# Design review of a minibinder against a B12-binding domain-containing protein

The target is a B12-binding domain-containing protein.

Target sequence: MNEEEKKIRVLIANPGFDGHWKGAKVTMALRDAGMEVVYVGNQTTQAIYKTATQEDVDVIGLNLLNPESKSLIVEALNILQEEKMKDFLVIVGADIPPEEITYLKNLGVGEVFSLRVEVNLVVDYVKNNLVQKT

Starting minibinder: SLERERRRIMNFYSIAVDAIVKEAKEGIEIDKKDLKEFIKYFNRDVKKYGLDEDEYLRLLAILEKYL

All structures and binding outcomes described here are computed predictions, and none comes from an experiment.

1. Assuming the binder acquires Y49D, the complex is predicted to be far less stable. In the starting design, Y49 sits on helix 2 and only grazes the target's R31. An aspartate might seem a natural partner for that arginine, but the variant cannot be placed on the target with confidence. So light a contact does not explain so large a loss, and the tyrosine may also support the binder's own fold.

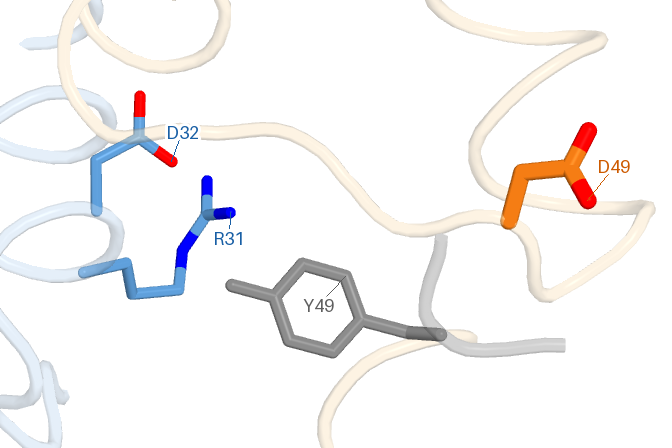
Y49D beside target R31 and D32, with the variant laid onto the earlier design's pose, the old side chain in gray, the new one in orange and target residues in blue. These views use one predicted model apiece and draw its polar contacts as dashes; a bond that most other predictions lack is treated as absent in the text.

2. In silico, the F12W variant's affinity declines relative to the starting design. F12, on binder helix 1, nestles among the target's A24, T27, M28, R31 and Y39. Tryptophan keeps an aromatic surface but adds bulk, and no reliable binding arrangement emerges. The larger ring probably fits this mostly nonpolar patch less well.

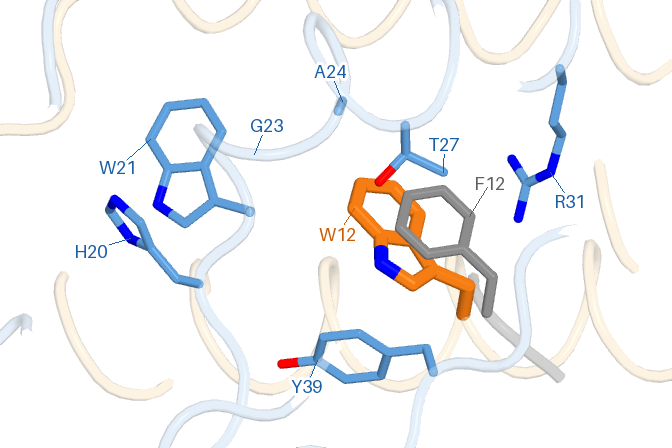
F12W among target residues including A24, T27, R31 and Y39.

3. Carrying E23D, the binder is predicted to bind about as well as the starting design. E23, on helix 1, lies against the target's G19 and hydrogen-bonds to the backbone of its W21. The shorter aspartate keeps the charge but only brushes target H20 and W21, which suggests that the hydrogen bond contributes little. The mutation is not carried forward.

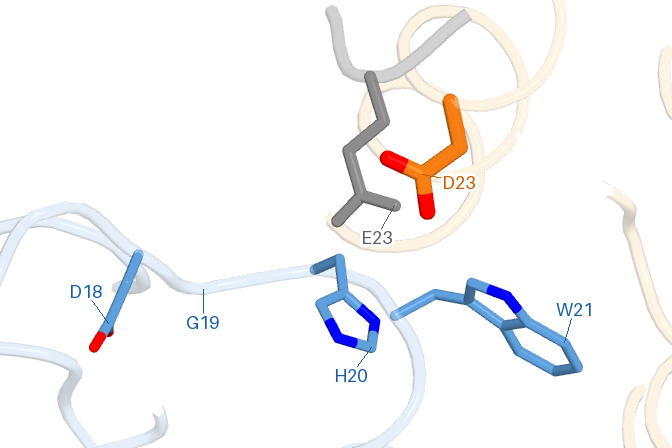
E23D next to target D18, G19, H20 and W21.

4. In terms of predicted binding, F12M makes the binder inferior to the starting design. Methionine is hydrophobic, but it offers a flexible chain where target A24, T27, M28 and Y39 previously met a flat ring, and the variant's placement is uncertain. Hydrophobicity alone appears insufficient here.

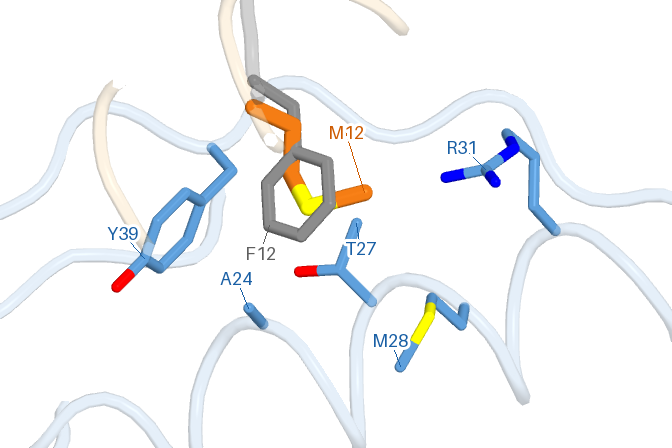
F12M with target A24, T27, M28, R31 and Y39.

5. The I9E variant's computed affinity is lower than that of the starting design. I9, on helix 1, rests against the target's R31. Glutamate could in principle pair with that arginine, yet the variant yields no dependable complex. Arginine has a long hydrocarbon stem as well as a charged tip, and a nonpolar neighbour may suit it better at this spot.

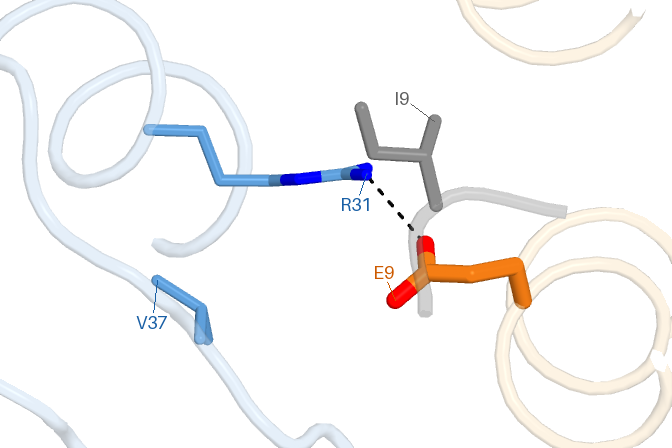
I9E near target R31 and V37.

6. With D45W in the binder, the complex is expected to be less stable. D45, on helix 2, forms a salt bridge with the target's R31. Tryptophan cannot keep that bridge, and with the variant's position unresolved there is no evidence that it stacks on the arginine instead. Together with I9E, this suggests that R31 is well served by nonpolar contact from helix 1 and a negative charge from helix 2.

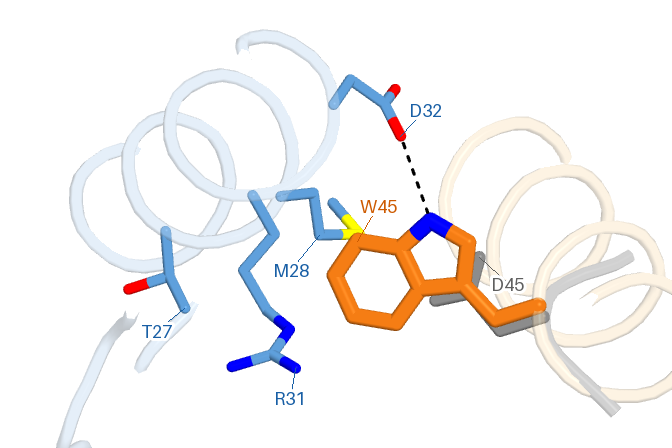
D45W with target T27, M28, R31 and D32.

7. In silico, the F12R variant's affinity falls far below that of the starting design. The mutation replaces the ring lying among target A24, T27, M28 and Y39 with a long, positively charged side chain, and no trustworthy pose results. Burying a charge there, close to the target's own R31, is probably costly.

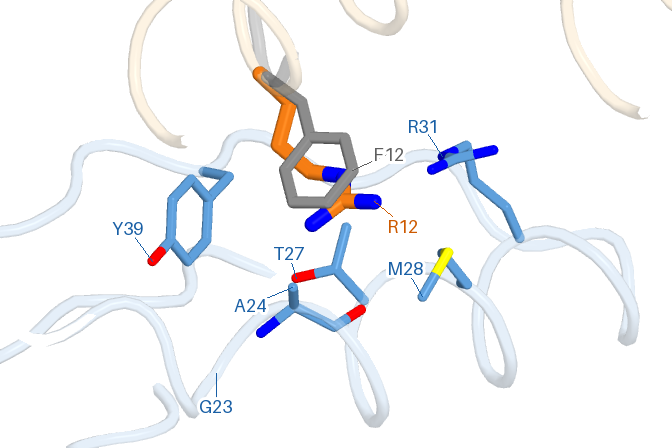
F12R laid onto the earlier design's pose, with target residues including A24, T27, M28, R31 and Y39.

8. Carrying F12D, the binder is predicted to bind worse than the starting design. Aspartate's charge complements target R31, but this variant also lacks a well-defined binding mode. It gives up the ring's broad contact with the surrounding patch, and a charge of either sign seems a poor substitute.

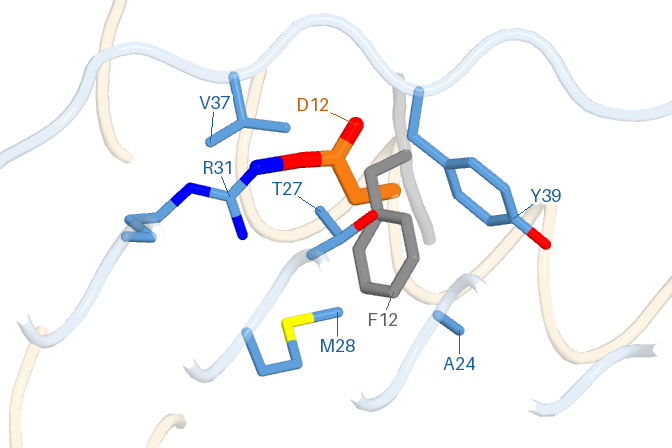
F12D among target A24, T27, M28, R31, V37 and Y39.

9. In terms of predicted binding, D34K makes the binder far superior to the starting design. D34, on helix 2, touches the target's W21 and forms a salt bridge with its K25. Lysine keeps the W21 contact and loses the bridge, which alone would look unfavorable. Other contacts shift too, however: binder K22 gains a salt bridge with target D18, and binder L35 comes against W21. Binder R4 no longer sits near the like-charged target R9, while binder E23 loses its hydrogen bond to the W21 backbone. The gain plausibly comes from this wider adjustment, though no single contact can be credited. D34K is carried forward, and this variant becomes the best design so far.

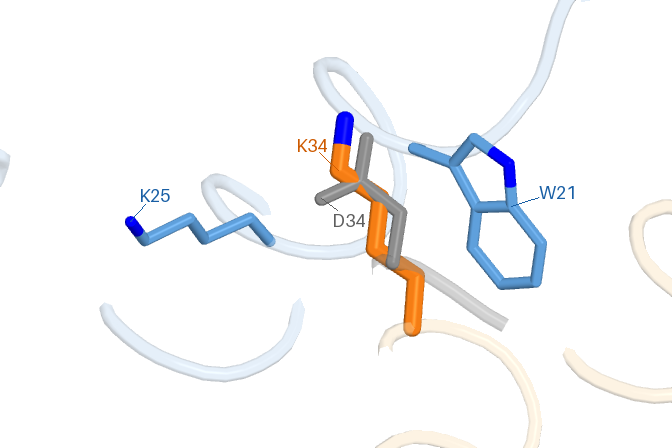
D34K beside target W21 and K25.

10. With F38I added, modelled affinity is lower than that of the best design so far. F38, on helix 2, leans on the target's W21, and isoleucine does the same, so the contacts alone do not explain the decline. An aromatic ring may cover the tryptophan better than a smaller, branched side chain does.

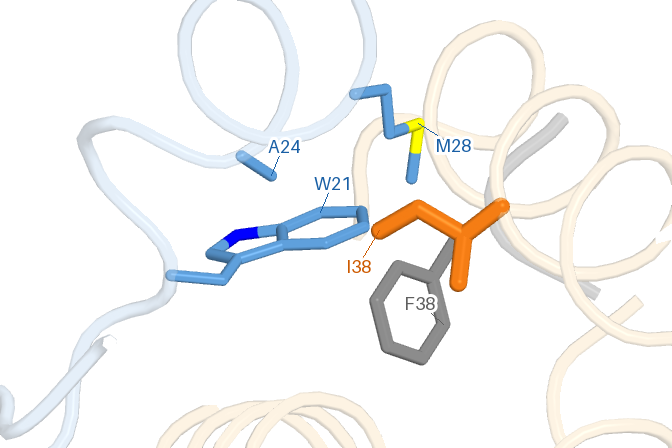
F38I with target W21, A24 and M28.

11. If the binder takes on R44Y, the complex is predicted to be much less stable than with the best design so far. R44, on helix 2, makes a salt bridge with the target's D32. Neutral tyrosine cannot replace that pairing, and the variant has no convincing placement on the target. A positive charge facing D32 appears important.

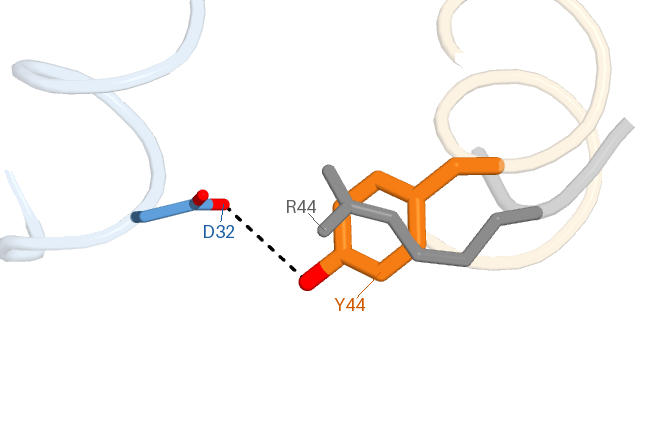
R44Y opposite target D32.

12. In silico, the K22E variant's affinity drops relative to the best design so far. K22, on helix 1, lies against the target's D18 and makes the salt bridge that appeared with D34K. Glutamate holds no lasting contact with the target, probably because it and D18 repel each other. A new contact between binder F38 and target M28 evidently does not compensate.

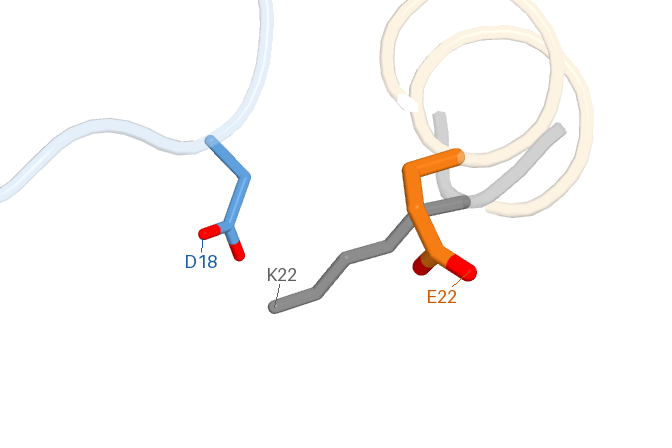
K22E near target D18.

13. Carrying E5D, the binder is expected to bind worse than the best design so far. E5, early in helix 1, touches the target's E36 despite their shared charge. Aspartate loses that packing while remaining close to E36's charge. It also gains a salt bridge with target K7, and binder K48 gains one with target D32. These contacts do not readily explain the decline, and they show that added salt bridges need not improve a design.

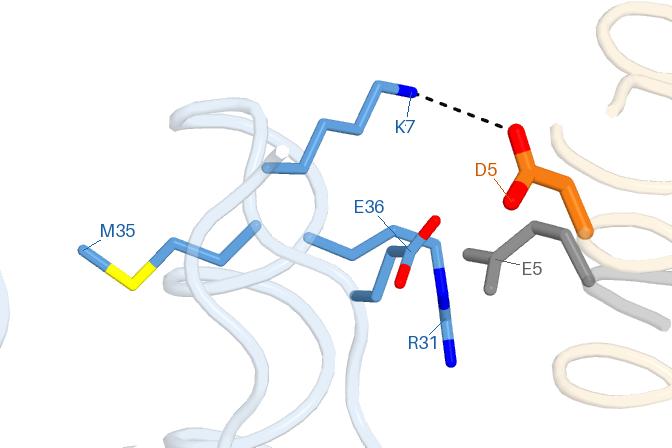
E5D with target K7, R31, M35 and E36.

14. For predicted binding, F12L leaves the binder far inferior to the best design so far. In that design, F12 contacts target A24, T27, M28 and Y39, whereas the leucine variant cannot be positioned reliably. Leucine is nonpolar but smaller and not flat. Since tryptophan, methionine, arginine and aspartate also lose ground, the patch seems to favor phenylalanine's particular size and shape.

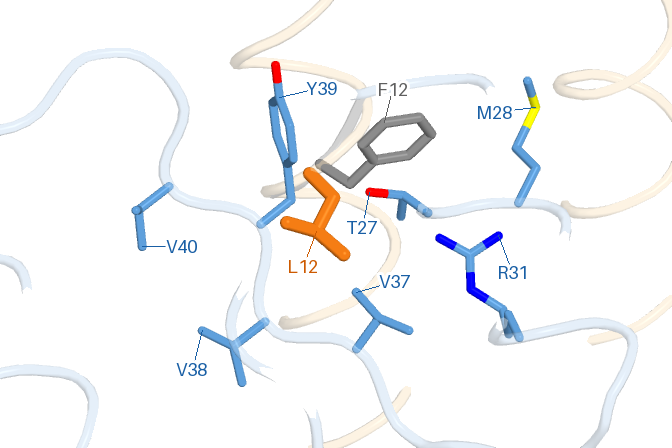
F12L laid onto the earlier design's pose, with target residues including T27, M28, R31 and Y39.

15. The A16V variant's computed affinity is higher than that of the best design so far. A16, on helix 1, only just reaches the target's H20, while valine sits against both H20 and Y39. Its extra methyl groups probably fill spare room beside these rings, one helical turn from binder F12. The design improves even though binder D45 now lies near the like-charged target D32. A16V joins D34K in the best design so far.

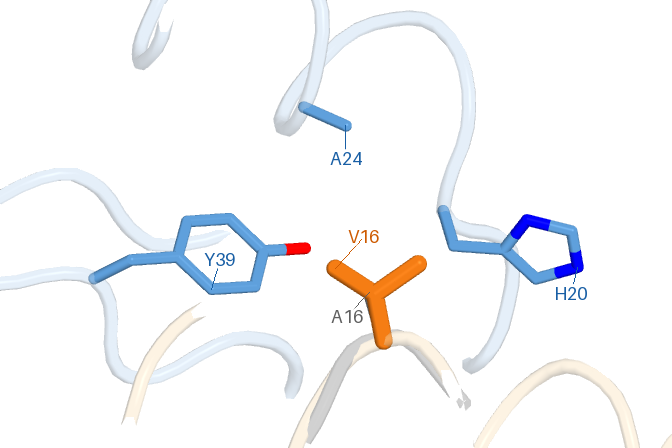
A16V with target H20, A24 and Y39.

16. Should the binder acquire D31L, the complex is predicted to be far less stable than with the best design so far. D31 lies in a binder loop and makes only glancing contact with the target's W21. Leucine might be expected to suit the tryptophan, but the variant's binding geometry is uncertain. The old contact does not account for the loss; aspartate may help shape the loop or cap the start of helix 2.

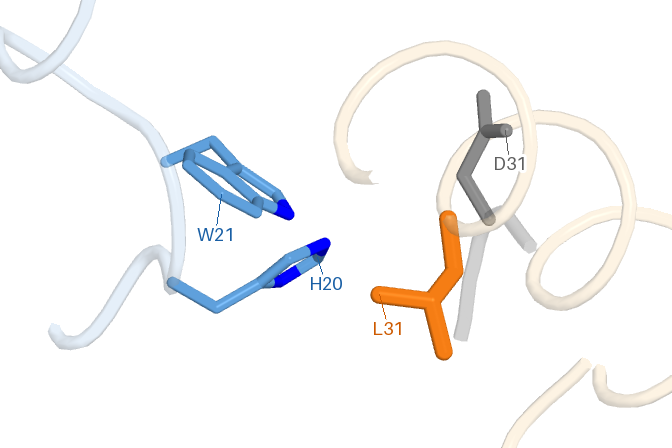
D31L near target H20 and W21.

The best design overall is A16V/D34K. It is predicted to bind far better than the starting design, and its interface is modelled with confidence.

Final sequence: SLERERRRIMNFYSIVVDAIVKEAKEGIEIDKKKLKEFIKYFNRDVKKYGLDEDEYLRLLAILEKYL

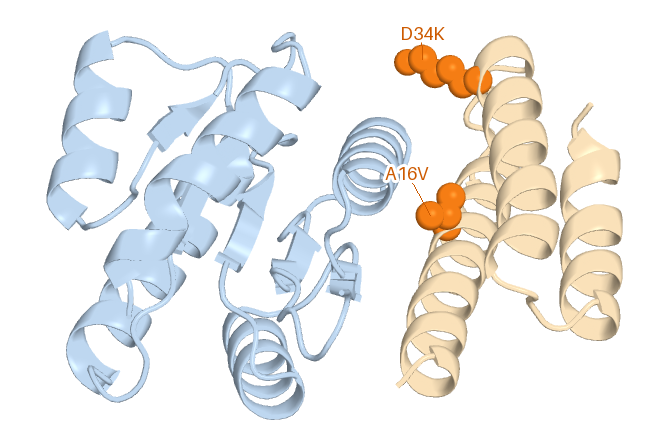
The whole final complex, with the target in pale blue, the binder in pale orange and the side chains of A16V/D34K as orange spheres.

The predictions favor a binder with a closely fitted nonpolar center. On helix 1, that means phenylalanine at position 12, against target A24, T27, M28 and Y39, and valine rather than alanine at 16, against target H20 and Y39. The target's W21 is met by binder I20, K34, L35 and F38, with lysine strongly preferred to aspartate at 34 and phenylalanine preferred to isoleucine at 38. Binder I15, A19 and Y41 extend the contact surface, although they, like I20 and L35, are untested.

Around this center, the predictions favor complementary charges: binder K22 for target D18, R44 for target D32 and D45 for target R31, with the nonpolar binder I9 also against R31. Binder R8 pairs with target E36 and E55 but is likewise untested. Position 23 accepts either acidic residue in the starting design, while position 5 prefers glutamate to aspartate.

The changes to avoid are replacing F12, putting an acid at position 9, and removing or reversing the charges at 22, 44 and 45. Light contact is also no sign that a position is free to change, since Y49D and D31L both bring large predicted losses.